# Mutating a minibinder against a YtzH-like protein

The target is the YtzH-like protein from Salipaludibacillus.

Target sequence: MVSYQILEQLQSLVKQLKEKEEGTKDEINKIEGIIKSLKEEPLNENFSGTIQEIDAFIETAKESKETNELIKYHKLNLSRWTEELSLLIDGGGKVTFDYEQRKGREI

Starting binder sequence: SEEEWQEIDEELFERLADIEERLEEVDDEESKAELKEDMEELLQEMKEVLAAMPPSIGITRSSVLIEFLRLLRIYKNFVRQQ

Co-folded model of the target and the binder:
Amino acid sequence: MVSYQILEQLQSLVKQLKEKEEGTKDEINKIEGIIKSLKEEPLNENFSGTIQEIDAFIETAKESKETNELIKYHKLNLSRWTEELSLLIDGGGKVTFDYEQRKGREI
Amino acid sequence: SEEEWQEIDEELFERLADIEERLEEVDDEESKAELKEDMEELLQEMKEVLAAMPPSIGITRSSVLIEFLRLLRIYKNFVRQQ
């Protein structure tokens, strides 16, 4: 069983990284702590996927010497995760894909 | 070079976007089988890319990894619903 309070905290932190296009080590560590806690819960498949993606991002961020460049590179992912978390908080644990939020790179 | 890996990432991103678009449209067994095969092929290519990338290009690697995780979730859901 997942607390909506912890999901809202995660969403707020992810949204802050997206909007500022920067992040401190303390902010990264806070997200890491929340992700670690959520991974200890049995999660539905759609929610687990979002958490796995954020986990991969945060593991990279912990080791990165260019954290702000990493955040900029993932701006669209951060936006999508914010939306997915909102859907989970409001919709009882289901996430649907939204193709228009994937486009952030020019080919 | 890093630029070459970024071009690969962009190609994988586009193929994933194409798969996601096709998921909305697929109705018949032939199209479903084709989509399943394309997902399996892309998953394998992403695995090979991740295995080949040097650790020093971590930002690009994280992008491919996240694309891989997203496609893996899509694939598992697709197979389960069939």

Every structure and binding outcome described here is a computational prediction, not a measurement.

## 1. D9->Y/F13->E

This pair in binder helix 1 is predicted to destabilize the complex greatly. D9 hydrogen-bonds to target Y73 and pairs with target R105, whereas tyrosine only grazes Y73. E13 takes over the R105 salt bridge, but binder E20, E24 and S63 lose contacts, so relocating the charge apparently does not compensate.

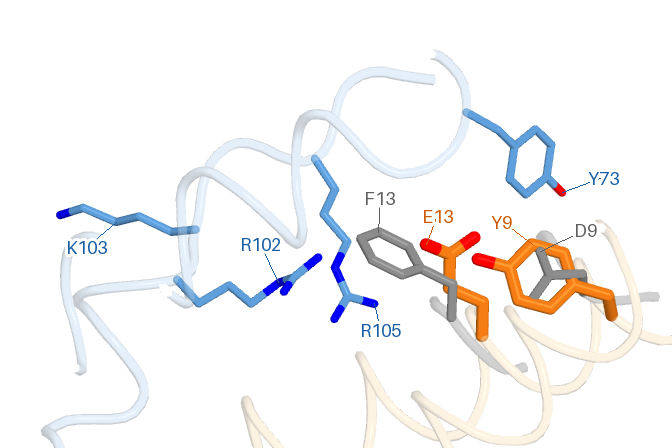
D9->Y/F13->E, with old side chains gray, new ones orange, and target Y73, R102, K103 and R105 blue. Here and below, any dashes link polar atoms that lie close in one sampled model; the discussion ignores those that don't recur across predictions.

## 2. E10->D/E20->R/I59->V/R70->E

These changes badly hurt predicted binding. In helix 1, D10 gains a salt bridge to target R105, but R20 turns attraction to target R102 into repulsion. In helix 3, V59 no longer reaches target E69, and E70 pairs with target R80 and R102 while crowding the like-charged E53. Binder R73 and N77 also lose hydrogen bonds to target N46.

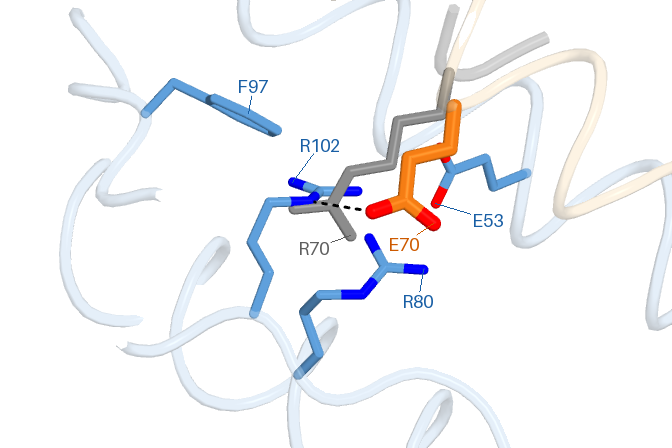
R70->E with target E53, R80, F97 and R102.

## 3. T60->I/K76->R

Introduced into binder helix 3, T60->I/K76->R improves predicted affinity. Threonine only brushes target Y73, while the more hydrophobic isoleucine rests against it. Position 76 stays at the fringe of target E45, making I60 the likelier contributor, though neither is tested alone. This becomes the best design so far.

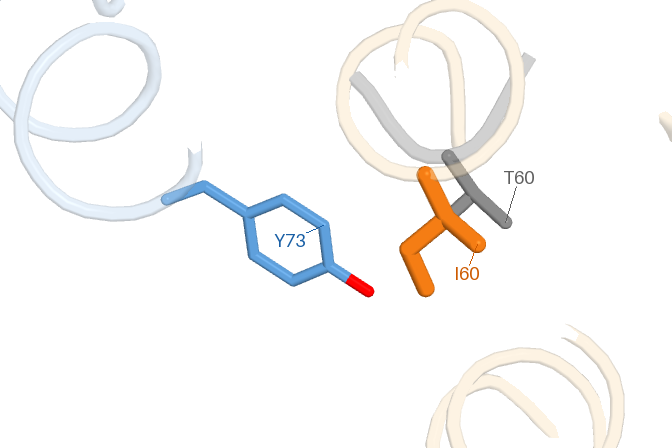
Binder T60->I beside target Y73.

## 4. L16->F/L69->E/R70->W/N77->D

With this set on the binder, predicted binding falls far below the best design so far. The model cannot place the candidate reliably, so its contacts are unknown. Previously, L16 lay off the interface, L69 leaned on target E53, R70 on target R80, and N77 hydrogen-bonded to target N46. New acids near an acidic target patch may be unfavorable.

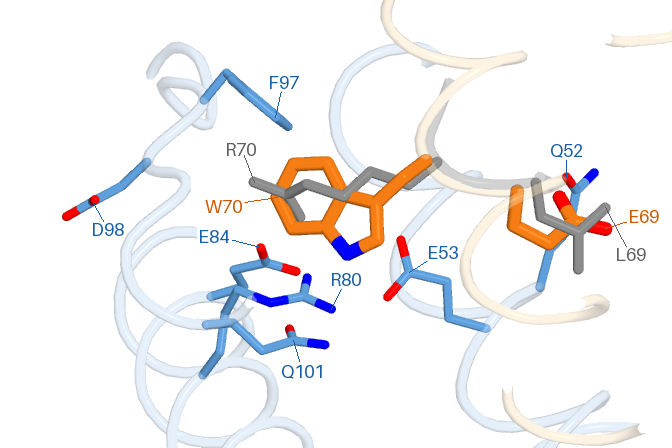
R70->W/L69->E with target Q52, E53, R80, E84 and F97.

## 5. F13->L/I59->V/I60->L/R76->E

The predicted verdict on these mutations is sharply reduced binding. L13 preserves contact with target R105, but V59 again loses target E69, L60 slips back from target Y73, and E76 leaves target E45. Side-chain shape, as well as hydrophobicity, seems to matter at this end of helix 3.

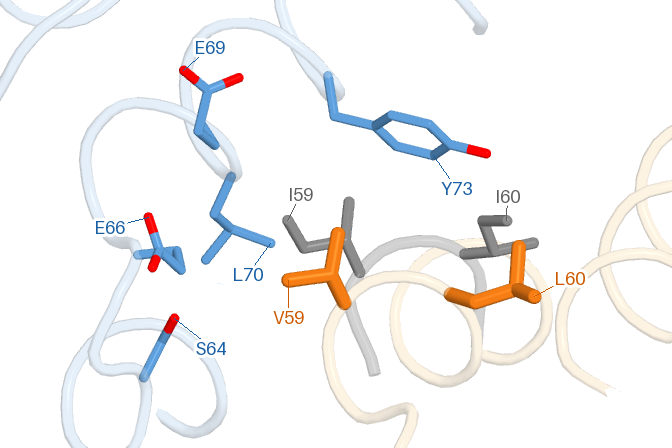
I59->V/I60->L with target E69, L70 and Y73.

## 6. I66->V/R70->Q

This helix 3 pair leaves the modelled complex about as stable as before. Valine keeps target W81 but exchanges E53 and F57 for H74. Glutamine replaces a like-charge encounter with target R80 by a hydrogen bond. Gains and losses may cancel, and candidate 3 remains the best design so far.

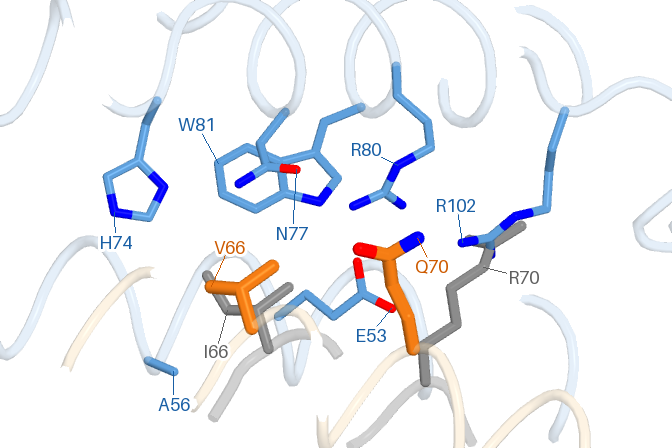
R70->Q/I66->V with target E53, H74, R80, W81 and R102.

## 7. D9->H/R80->Y

The D9->H/R80->Y change greatly hurts predicted binding. Histidine keeps the hydrogen bond to target Y73 but not the salt bridge to target R105, which binder E67 also loses. Tyrosine, near the end of helix 3, gives up the salt bridge to target E45. Lost charge pairing is a plausible cause.

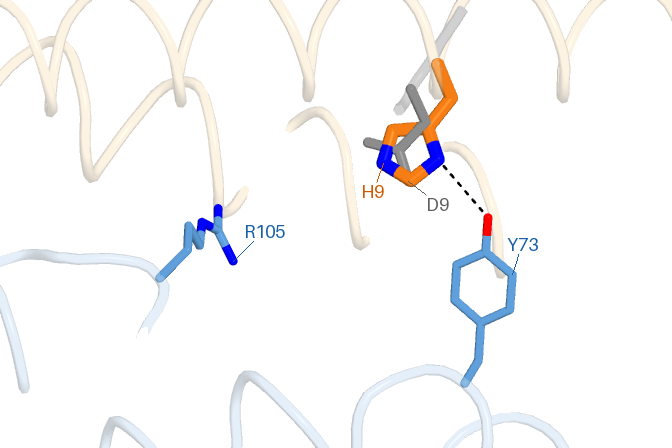
D9->H with target Y73 and R105.

## 8. F13->E/E20->L/I59->F/R70->Y

Introduced together, these mutations compromise predicted affinity. E13 abandons target R105, L20 remains peripheral, and F59 holds target L70 and Y73 but loses E69. Y70 lies against target R80 without arginine's repulsion. The binder also moves and loses its E67 salt bridge, making the cause hard to assign.

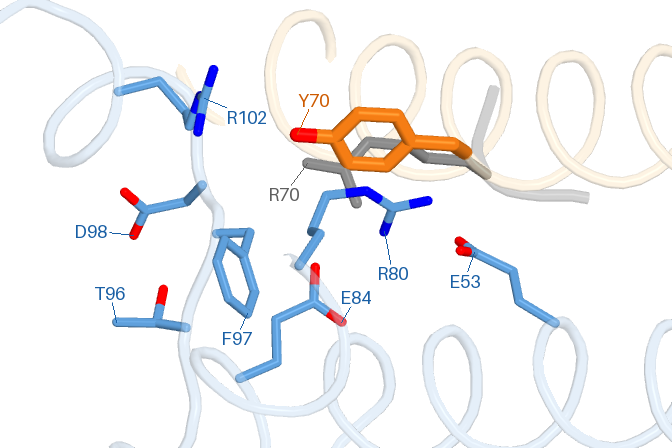
R70->Y with target E53, R80, E84, F97 and R102.

## 9. I59->G/R70->V

With I59->G/R70->V on the binder, predicted binding is far down. Glycine removes the side chain that sits among target E69, L70 and Y73, and valine only skims target R80 and its neighbors. Binder L69 gains contact with target Q52, apparently too little to offset the lost packing.

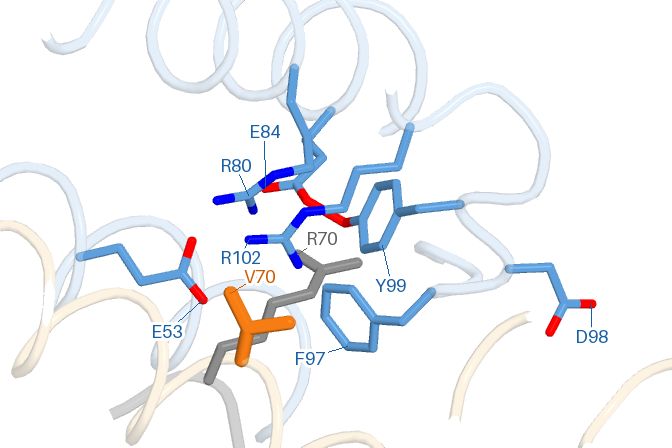
R70->V with target E53, R80, E84 and R102.

## 10. D9->L/S62->T

The verdict on this pair is much weaker predicted binding. Leucine can make neither of aspartate's polar links to target Y73 and R105. In helix 3, threonine hydrogen-bonds to target T60 instead of H74. The binder shifts, separating its I59 from target E69 and its S63 from target Y73.

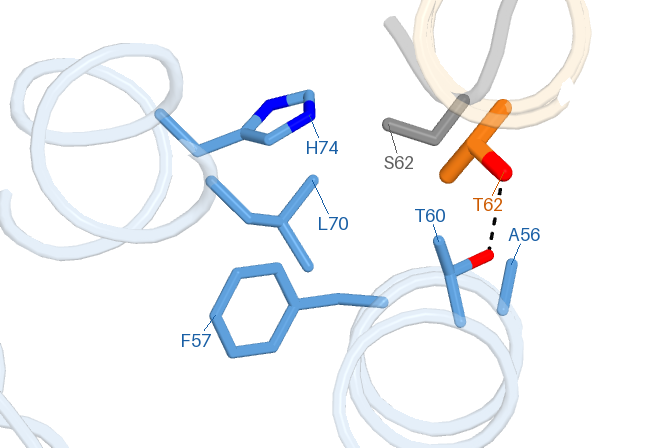
S62->T with target A56, F57, T60, L70 and H74.

## 11. L23->M/I59->W/I60->F/R80->Y

This combination strongly destabilizes the modelled complex. M23 stays off the interface and F60 maintains contact with target Y73. W59 reaches target loop residues S64 and E66 but leaves Y73, as does binder S63, suggesting that tryptophan is too bulky here. Y80 again forfeits the salt bridge to target E45.

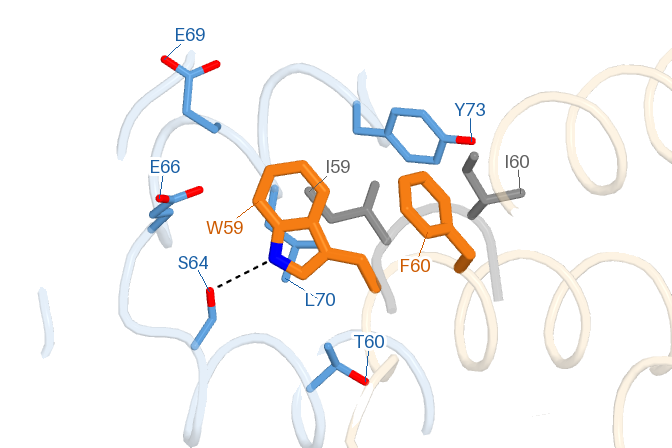
I59->W/I60->F with target S64, E66, E69, L70 and Y73.

## 12. Q6->I/E67->N

The Q6->I/E67->N change helps predicted binding. In helix 1, I6 grazes target Y73 as glutamine did, while in helix 3, N67 drops the salt bridge to target R105. The binder resettles, and its R70 gains a salt bridge to target E53, although its L65, L69 and R73 lose contacts. The benefit may come from this repositioning, since the mutated residues' own contacts do not explain it. Both mutations are carried forward.

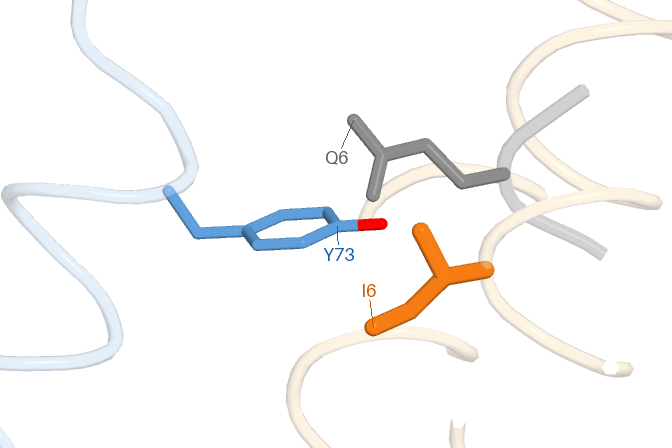
Q6->I beside target Y73.

## 13. E10->Q/G58->L/S62->A/L71->V

Introduced into the binder, this set improves predicted affinity. Q10 and V71 lie off the interface. In helix 3, L58 supplies a side chain that glycine lacks, reaching target E63 and S64. A62 stays against target T60 and surrenders serine's hydrogen bond to target H74, which now bonds with binder I59 through a backbone group. Binder L69 regains target E53, and binder R73 bonds to the target N46 backbone. Closer packing probably contributes, though no mutation is isolated. This is now the best design so far.

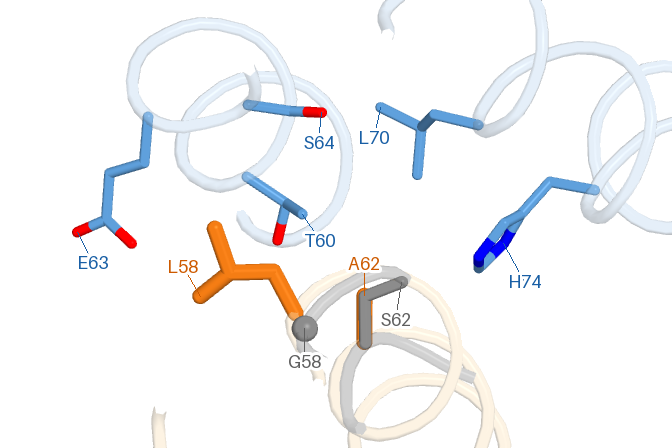
S62->A/G58->L with target T60, E63, S64 and H74.

## 14. L69->R/R70->K

With this pair in binder helix 3, predicted binding drops steeply. R69 loses leucine's contact with target E53. Lysine keeps the salt bridge to target E84 but not to E53, perhaps because it lacks arginine's broad charged group. The binder shifts, weakening its hold through E20, L58 and R73.

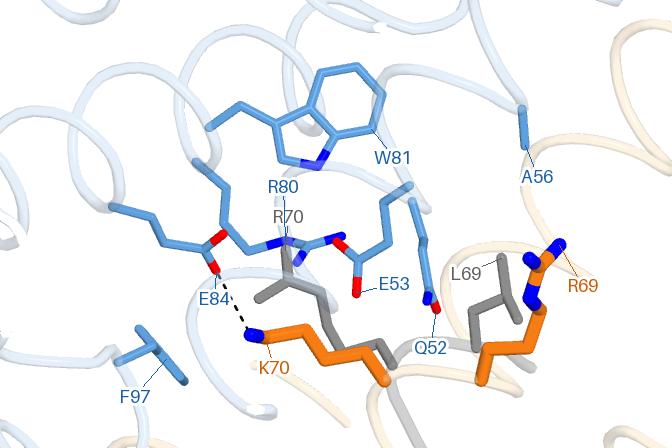
R70->K/L69->R with target Q52, E53, A56, R80 and E84.

## 15. E41->S/L43->M

The verdict on E41->S/L43->M is essentially unchanged predicted binding. Both positions lie in binder helix 2 and have no lasting contact with the target before or after. The mutations are not kept.

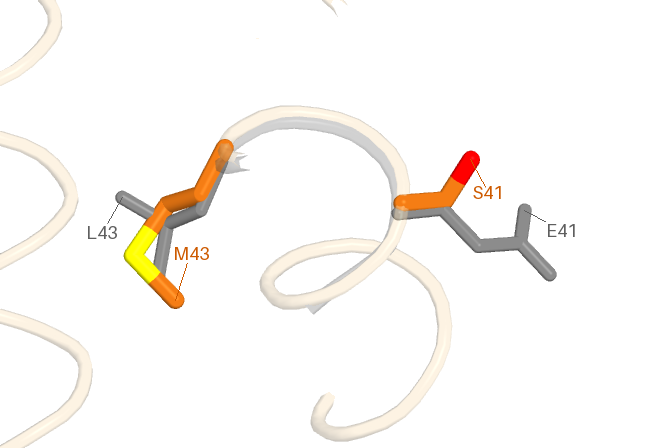
E41->S/L43->M, with no target residue near enough to show.

## 16. D18->N/E37->G

This pair leaves the modelled complex about equally stable. It removes acids from helices 1 and 2 at positions that stay clear of the target, and it is not kept.

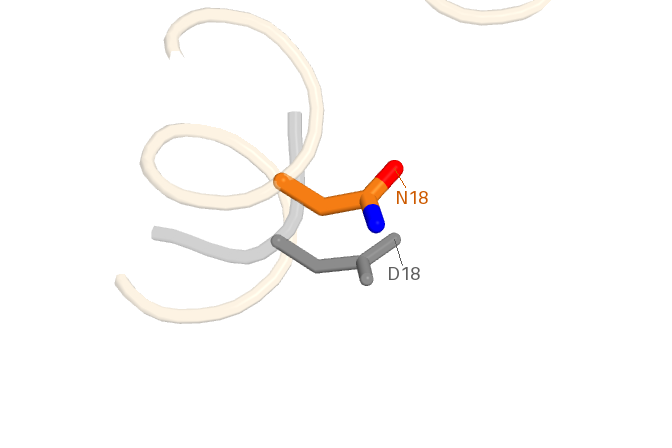
D18->N, with no target residue near enough to show.

## What the predictions favor

Candidate 13 is the best overall, with a confidently modelled interface and far better predicted binding than the start. It carries Q6->I/E10->Q/G58->L/T60->I/S62->A/E67->N/L71->V/K76->R.

Final binder sequence: SEEEWIEIDQELFERLADIEERLEEVDDEESKAELKEDMEELLQEMKEVLAAMPPSILIIRASVLINFLRVLRIYRNFVRQQ

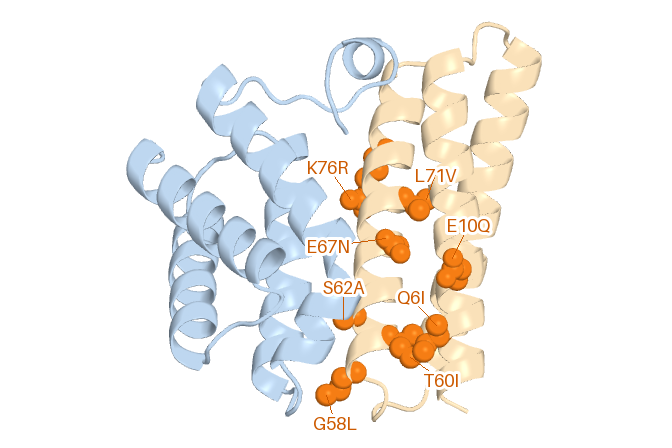
The final complex, with the target pale blue, the binder pale orange and mutated side chains as orange spheres.

Binder helix 3 carries most of the interface. At one end, the predictions favor aliphatic side chains: L58 against target E63 and S64, I59 and I60 around target Y73, and a small A62 against target T60. In the middle, binder I66 meets target F57 and W81, and L69 meets target E53. Further along, binder R70 and R73 pair with target E53 and E84, N77 hydrogen-bonds to target N46, and I74 covers target F97. Helix 1 adds D9 at target Y73, F13 at target L76 and E20 opposite target R80.

The predictions disfavor candidates that resize binder I59, put a charge at 69, or replace D9, E20 or R80, although all these changes come with others. Binder position 70 tolerates glutamine in an earlier design, alongside V66, but every other replacement accompanies a loss. Above all, an extra salt bridge appears to be poor compensation for disturbing the fit of helix 3.